# Tuning an antibody against a Ras-associating domain-containing protein

The target is a Ras-associating domain-containing protein from Salmonidae, possibly a single domain of it: MLAGRSSKRQLFLLPGGIERHLKIKTCSVSLDAIEELCNEIGLHRLESMDEYAIFLVTHRGQNVRPLNKREYILDIATEAEPVDSNYSLWFRRVIWTQPLKFDNELCVTMHYNQV

The starting antibody Fv, numbered sequentially along each chain: VH: EVQLQESGPSLVKPSQTLSLTCSVTGDSVTSGSSSWIRKFPGNKLEYMGYINSKGDTYYHPSLKSRISITRDTSKNQYYLQLNSVTTEDTATYYCASNGKYVWGAGTTVTVSS VL: DIVLTQSPATLSVTPGDSVSLSCRASQSIYIELHWYQQKSHESPRLLIKYTKARASGIPSRFSGSGSGTDFTLSINSVETEDFGMYFCQQSSSKPYTFGGGTKLEIK

Structure prediction before any mutation:
């Protein structure tokens, strides 16, 4: 049980084999990490935030789920760790392919509706 | 200041195994991804692979059958092993820290009879 | 594999000139293109990451631009310490690949 943690240095995996640890607070959402990582790679924040997402990766890469921009990162990490102690958070460009792009309406809508 | 230094043989015979060591100072080998890159005669660069902070490896597909990247956290070192070398493996080998964008000075390895 | 084609192969200039080095990708890599400098007998040094983000300690005379398949490294008012090899590298798709390089040399 990790309830009540105020902050954690959370690992994020970037393209090119790059790793970054960010200080994540209990109030930090996925969008906060996206903004910080976009700034690191020199993207202007408004255009880049629509093109990148944080992904929760479990089961050695078998399960990949994009985080809603409003999901609390520490909640996600706390819920993932007992299920897969080797979980990871990836920072990646969102690439929608057919038919996955036709399924994205539900994921995108659900992520925005949870705020 | 982070510094990386390659060490190992400068001459290896064909069919043998090339073994190189990267010694890291000023940072931990577990603080980020540790990679090997080589530069062939003629200035062609090849990204050979990495070992990340969790110990997961990535290898270039053309090398996957004969490459191994490992580490020893107690010595703060990581290693390249390349089996069954040929003269085409003659190159300058660099170790690099991906997250710090720091490269070692490089070590030239010649594969020759 | 994504092929990065750098041009020109050699660029001869006088200190004070401004130059542009080209890197073209065989397919879109969006903005995931990085520039390295390597001088004789030295380690490669990162200049620009992600198309336009200058690495720490890199002079402002270096700048990067482009997206998709066409990328440019610009050097305003070349200085004597700038002569050497320049490589582009992509991190969009494994295997990660490098361009063939551009040699910047004194005229």

All structures and outcomes here are computed predictions, not measurements.

Step 1. Are heavy-chain tyrosine 50 to lysine and light-chain lysine 49 to arginine expected to enhance or reduce affinity? Result: Expected to reduce it sharply. Originally, Tyr50 in CDR-H2 rests against target Gly17, and framework Lys49 sits near the like-charged target Arg20. The variant cannot be placed reliably, so contacts cannot explain the loss. The starting design remains the template, the best design so far.

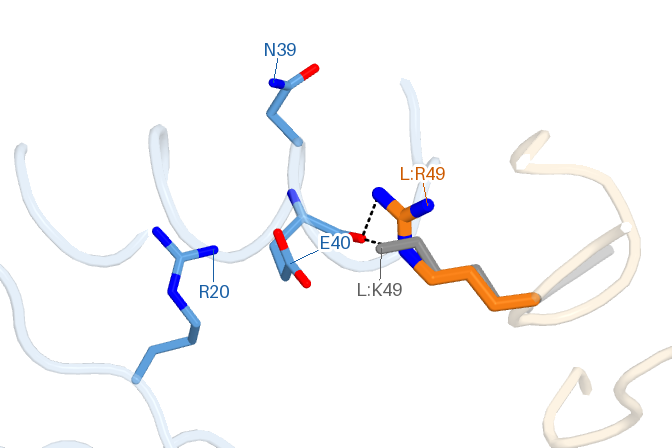
Light-chain lysine 49 to arginine, with the old side chain gray, the new one orange, and target Arg20, Asn39 and Glu40 blue. The close-ups each come from a single predicted structure, whose polar contacts are dashed; the discussion ignores those that don't recur across predictions.

Step 2. For binding, is light-chain serine 91 to isoleucine an upgrade or a downgrade? Result: A predicted upgrade, and the new template. In CDR-L3, serine only grazes target Pro15 and Gly16. Isoleucine nestles against both and makes a backbone-to-backbone hydrogen bond with Gly16. Covering this loop with a larger nonpolar side chain probably outweighs the hydrogen bond lost between light-chain Tyr30 and target Glu51.

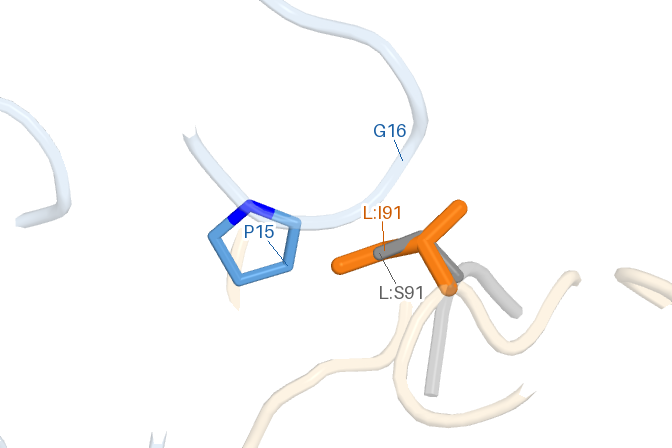
Light-chain serine 91 to isoleucine, with target Pro15 and Gly16.

Step 3. Is it bad news to combine heavy-chain glycine 32 to asparagine with light-chain serine 28 to tryptophan and glutamate 32 to phenylalanine? Result: Yes, predicted binding is far worse, and the template stays. Gly32 and Ser28 make only glancing contacts, but Glu32 in CDR-L1 touches target Pro15 and hydrogen-bonds to Tyr52. Phenylalanine cannot form that bond, although with no dependable model of the variant, the cause is uncertain.

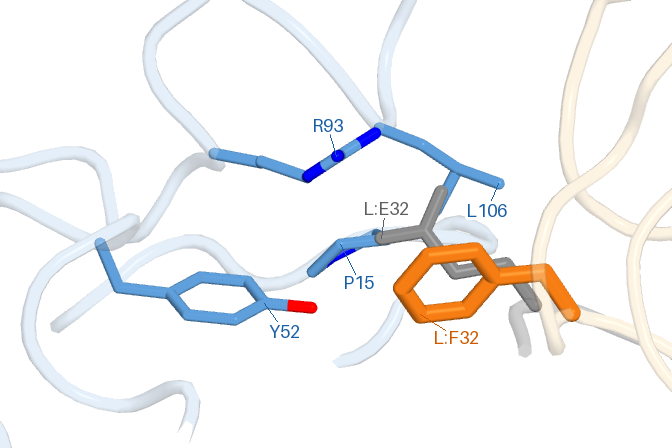
Light-chain glutamate 32 to phenylalanine, with target Pro15, Tyr52, Arg93 and Leu106.

Step 4. Does light-chain isoleucine 29 to aspartate improve binding? Result: No, predicted binding falls steeply, so it is dropped. Ile29 merely brushes target Arg93, and the variant has no trustworthy placement. This position usually anchors CDR-L1 in the antibody's core, so a charge may unsettle the loop.

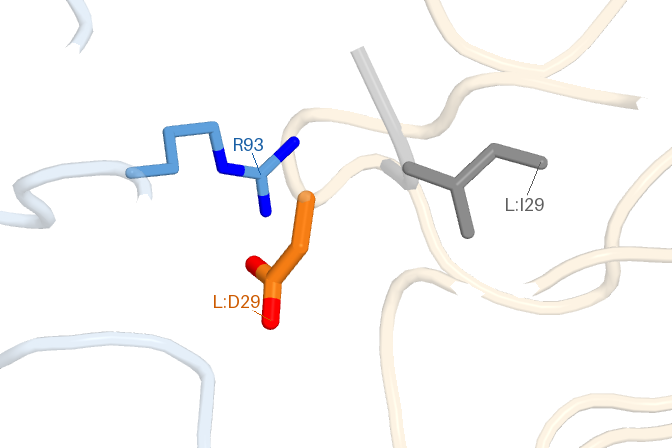
Light-chain isoleucine 29 to aspartate, overlaid on the template's pose near target Arg93.

Step 5. Should heavy-chain glycine 32 to glutamate and asparagine 52 to arginine raise or lower affinity? Result: They are expected to raise it, and both join the template. Position 32 in CDR-H1 still only skims target Glu19. In CDR-H2, Arg52 lies against target Leu13 and Glu19, where asparagine hardly reached Glu19. Its length and positive charge may help, but it is not tested alone. Heavy-chain Asn98 loses a hydrogen bond to target Gly16.

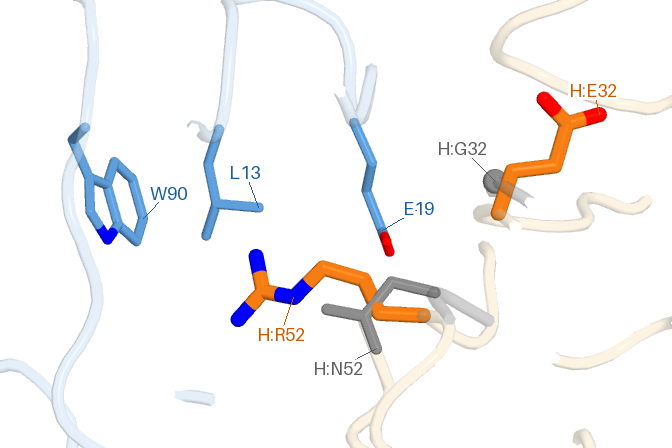
Heavy-chain asparagine 52 to arginine and glycine 32 to glutamate, with target Leu13, Glu19 and Trp90.

Step 6. Is light-chain arginine 54 to leucine an upgrade or a downgrade? Result: Neither; a predicted sideways move, leaving the template as it is. Neither side chain at this CDR-L2 position makes lasting contact with the target.

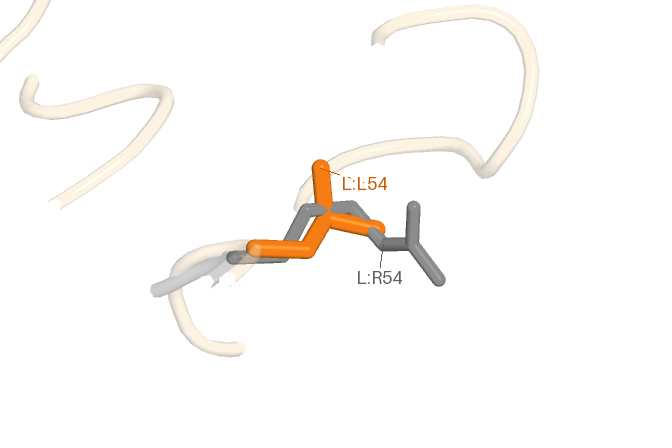
Light-chain arginine 54 to leucine, with no target residue close enough to draw.

Step 7. Is heavy-chain lysine 54 to proline bad news for binding? Result: Yes, predicted binding weakens, and lysine stays. Lys54 in CDR-H2 hydrogen-bonds to the backbone of target Tyr87, whereas proline just grazes target Leu11 and Glu19. The lost bond need not be the cause, since proline's rigid ring may distort the loop.

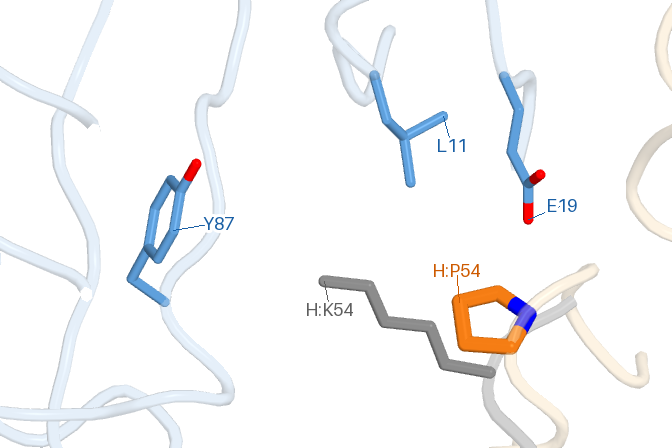
Heavy-chain lysine 54 to proline, with target Leu11, Glu19 and Tyr87.

Step 8. Do light-chain serine 28 to threonine and glutamate 32 to threonine improve binding? Result: No, modelled binding is far worse, and both are discarded. Position 28 loses its faint contact with target Arg93, while position 32 trades target Pro15 and the Tyr52 hydrogen bond for Leu106. The antibody shifts, taking light-chain Tyr30 off target Glu51 and Tyr52, and light-chain Ile91 off Pro15. Threonine may be too short to stand in for glutamate.

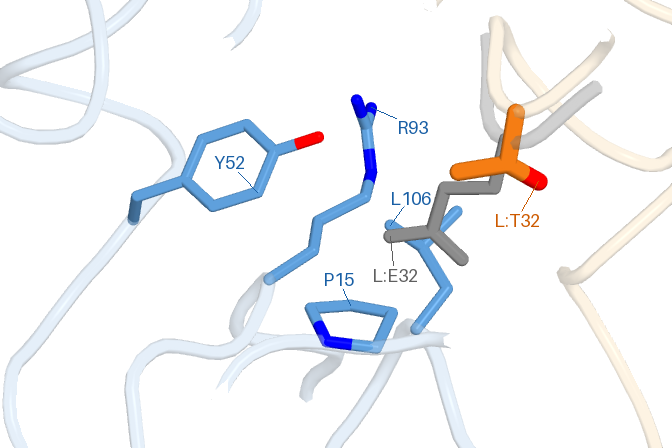
Light-chain glutamate 32 to threonine, with target Pro15, Tyr52, Arg93 and Leu106.

Step 9. Is heavy-chain lysine 54 to phenylalanine expected to enhance or reduce affinity? Result: Expected to do neither, so the template holds. The ring gives up the bond to target Tyr87 and settles against target Leu11 and Leu13, while light-chain Glu32 gains contact with target Arg93. Nonpolar packing plausibly makes up for the hydrogen bond.

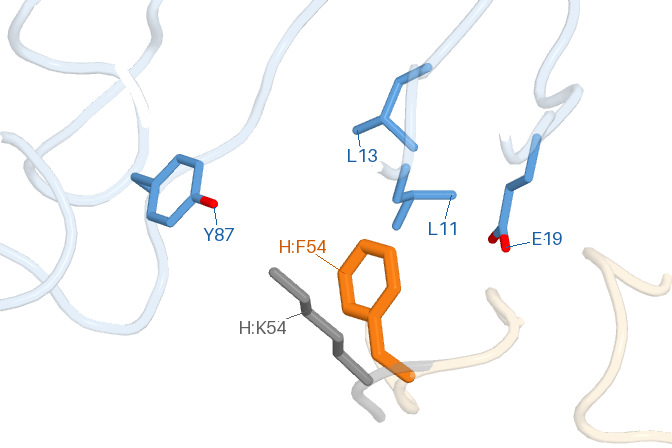
Heavy-chain lysine 54 to phenylalanine, with target Leu11, Leu13, Glu19 and Tyr87.

Step 10. Is heavy-chain lysine 54 to arginine an upgrade or a downgrade? Result: Neither, by prediction, and it is not adopted here. Both side chains are long and positive, and both hydrogen-bond to the backbone of target Tyr87.

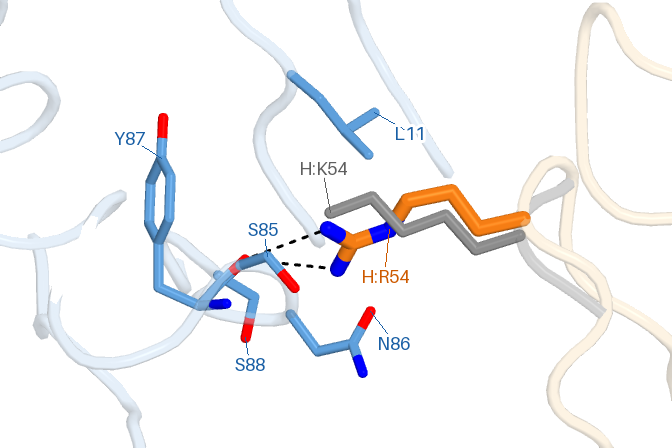
Heavy-chain lysine 54 to arginine, with target Leu11 and Ser85 through Ser88.

Step 11. Is light-chain lysine 52 to serine bad news? Result: No, predicted binding is about level, and the template is unchanged. This CDR-L2 position has no consistent target contact with either residue.

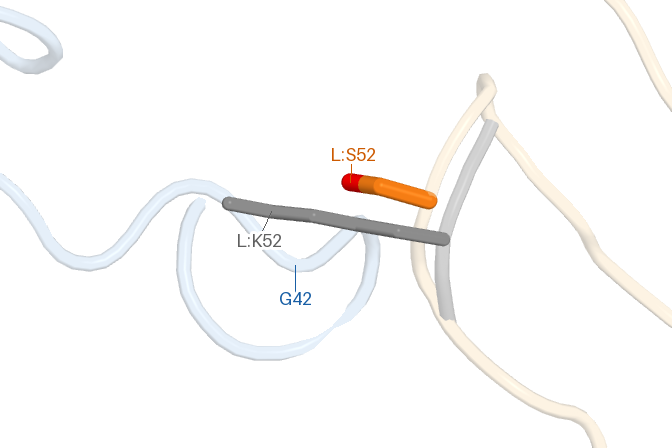
Light-chain lysine 52 to serine, with target Gly42.

Step 12. Do heavy-chain serine 34 to tryptophan and lysine 54 to arginine, plus light-chain tyrosine 50 to phenylalanine, improve binding? Result: Yes, predicted binding goes up, and all three enter the template. Phe50 in CDR-L2 keeps tyrosine's contact with target Ile41 and adds Ile18, nonpolar neighbors that may prefer a ring without a hydroxyl. Arg54, neutral alone, retains the bond to target Tyr87. Position 34 in CDR-H1 stays off the target, though tryptophan could act indirectly. No single substitution can take the credit.

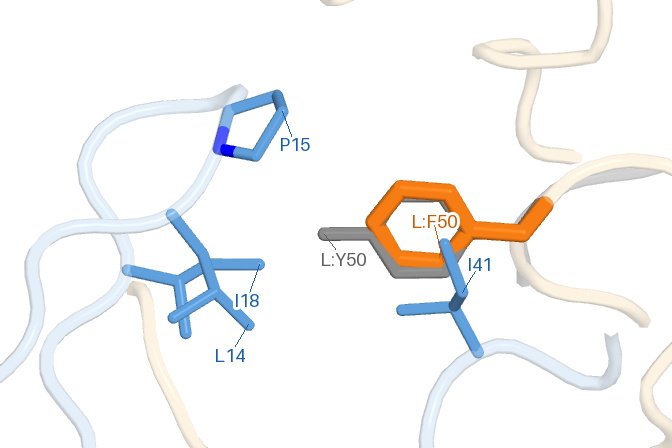
Light-chain tyrosine 50 to phenylalanine, with target Leu14, Pro15, Ile18 and Ile41.

Step 13. Should light-chain tyrosine 30 to glutamine, alanine 53 to isoleucine and tyrosine 96 to glutamine raise or lower affinity? Result: Expected to do neither, and none is kept. Gln30 loses target Tyr52 but hydrogen-bonds to Glu51, and Ile53 presses against target Ile41, which alanine only brushed. Gln96 still meets target Gly16 but lacks tyrosine's bonds to the Gly16 and Gly17 backbone. Among other changes, light-chain Ser28 gains a backbone bond to target Arg93, and heavy-chain Gly99 loses one to target Arg20. Gains and losses may cancel.

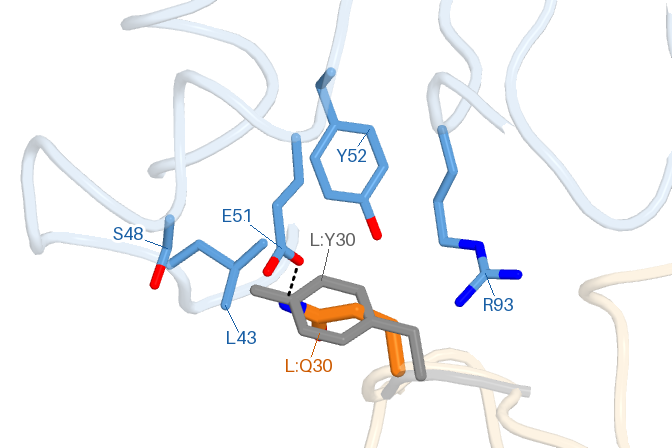
Light-chain tyrosine 30 to glutamine, with target residues including Glu51, Tyr52 and Arg93.

Step 14. Is heavy-chain serine 53 to aspartate with glycine 99 to serine an upgrade or a downgrade? Result: A large predicted downgrade, so the template stands. Asp53 keeps a backbone bond to target Glu19 but replaces serine's side-chain bond with a negative charge beside that glutamate. In CDR-H3, position 99 exchanges its bond to target Arg20 for one to the Glu19 backbone. Repulsion is a likely contributor, despite a new salt bridge from heavy-chain Arg52 to Glu19.

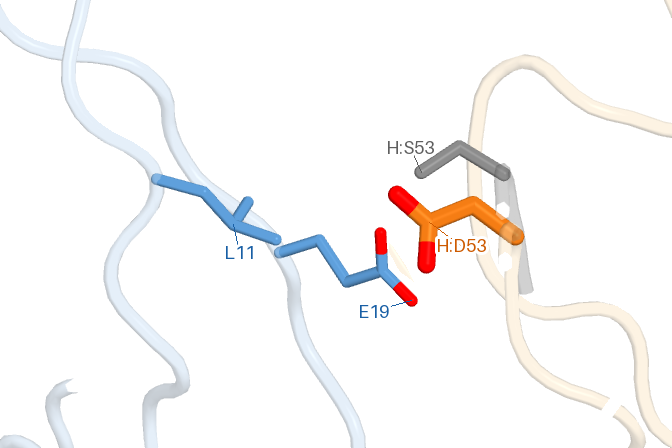
Heavy-chain serine 53 to aspartate, with target Leu11 and Glu19.

Step 15. Is it bad news to revert heavy-chain arginine 52 to asparagine and arginine 54 to lysine, along with light-chain phenylalanine 50 to tyrosine? Result: Yes, computed binding weakens, and the reversions are dropped. Position 52 loses slight contacts with target Leu13 and Trp90, Tyr50 lets go of target Ile18, and heavy-chain Ser33 loses its bond to target Glu19. Since lysine and arginine behave alike at 54, the other two positions are likelier causes.

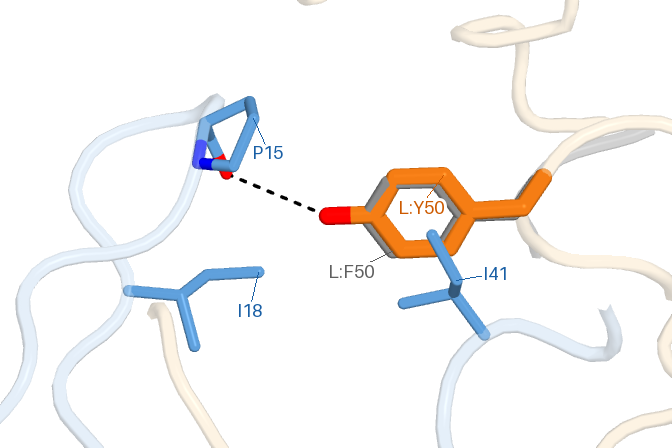
Light-chain phenylalanine 50 to tyrosine, with target Pro15, Ile18 and Ile41.

Step 16. Does heavy-chain glycine 99 to valine improve binding? Result: No, it is predicted to bind worse, and glycine stays. Valine leans on target Glu19 and forfeits the backbone bond to Arg20, while heavy-chain Arg54 gains contact with target Leu11. Step 13 loses the same bond without a net penalty, so glycine's small size or flexibility may also matter.

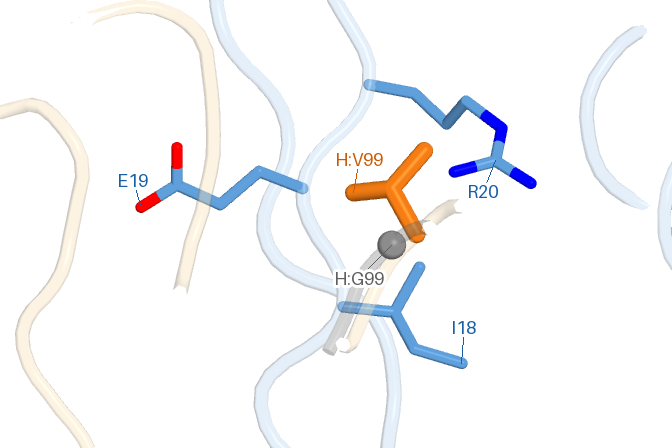
Heavy-chain glycine 99 to valine, with target Ile18, Glu19 and Arg20.

Step 17. Are heavy-chain serine 33 to asparagine and light-chain tyrosine 30 to tryptophan expected to enhance or reduce affinity? Result: Expected to reduce it greatly, so neither is kept. Trp30 preserves contact with target Glu51, Tyr52 and Arg93. Asn33 in CDR-H1 still bonds to the target Gly17 backbone but now touches Glu19 without a hydrogen bond. Heavy-chain Ser53 also loses its backbone bond to Glu19, though heavy-chain Arg52 gains a salt bridge there. The disturbed network may be responsible, but the bulkier ring cannot be ruled out.

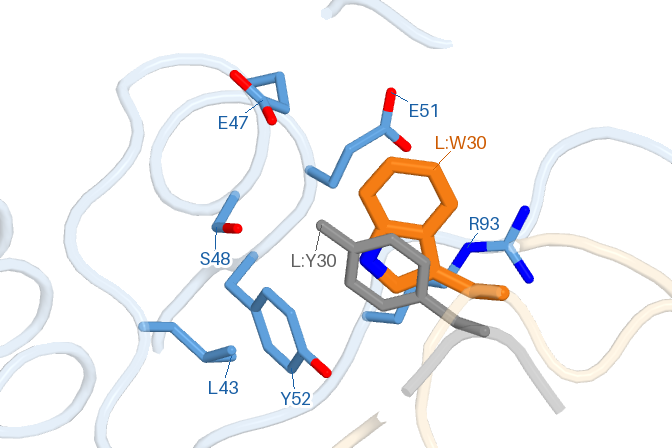
Light-chain tyrosine 30 to tryptophan, with target residues including Glu51, Tyr52 and Arg93.

The best design is the template from step 12, carrying heavy-chain Glu32, Trp34, Arg52 and Arg54 and light-chain Phe50 and Ile91. It is predicted to bind far better than the start, with moderate confidence in the modelled interface.

Its sequence: VH: EVQLQESGPSLVKPSQTLSLTCSVTGDSVTSESWSWIRKFPGNKLEYMGYIRSRGDTYYHPSLKSRISITRDTSKNQYYLQLNSVTTEDTATYYCASNGKYVWGAGTTVTVSS VL: DIVLTQSPATLSVTPGDSVSLSCRASQSIYIELHWYQQKSHESPRLLIKFTKARASGIPSRFSGSGSGTDFTLSINSVETEDFGMYFCQQISSKPYTFGGGTKLEIK

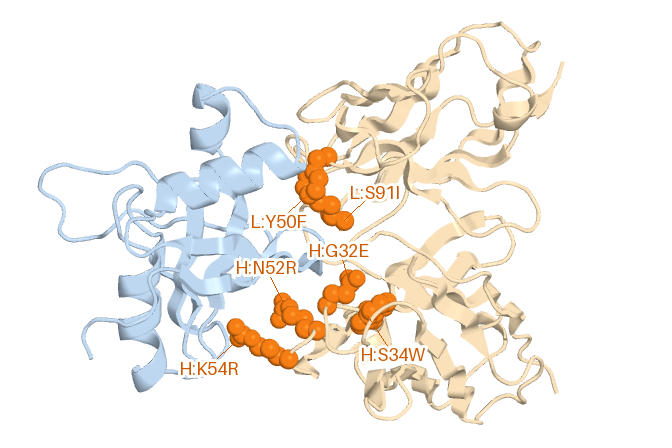
The final complex, with the target pale blue, the binder pale orange and side chains that differ from the start as orange spheres.

The predictions favor a binder that grips the target from Pro15 to Arg20. On the heavy chain, that means small hydrogen-bonding serines at 33 and 53 for target Glu19, Tyr50 and Asn98 at target Gly17, glycine at 99 and probably arginine at 52. Position 54 accepts lysine, arginine or phenylalanine. On the light chain, they favor nonpolar Ile91 over target Pro15 and Gly16, probably with Phe50 against target Ile18 and Ile41 and Glu32 reaching target Tyr52.

They disfavor aspartate at light-chain 29, proline at heavy-chain 54 and valine at heavy-chain 99. Combined substitutions also suggest avoiding a negative charge at heavy-chain 53 and leaving light-chain Glu32 and heavy-chain Ser33 and Tyr50 alone.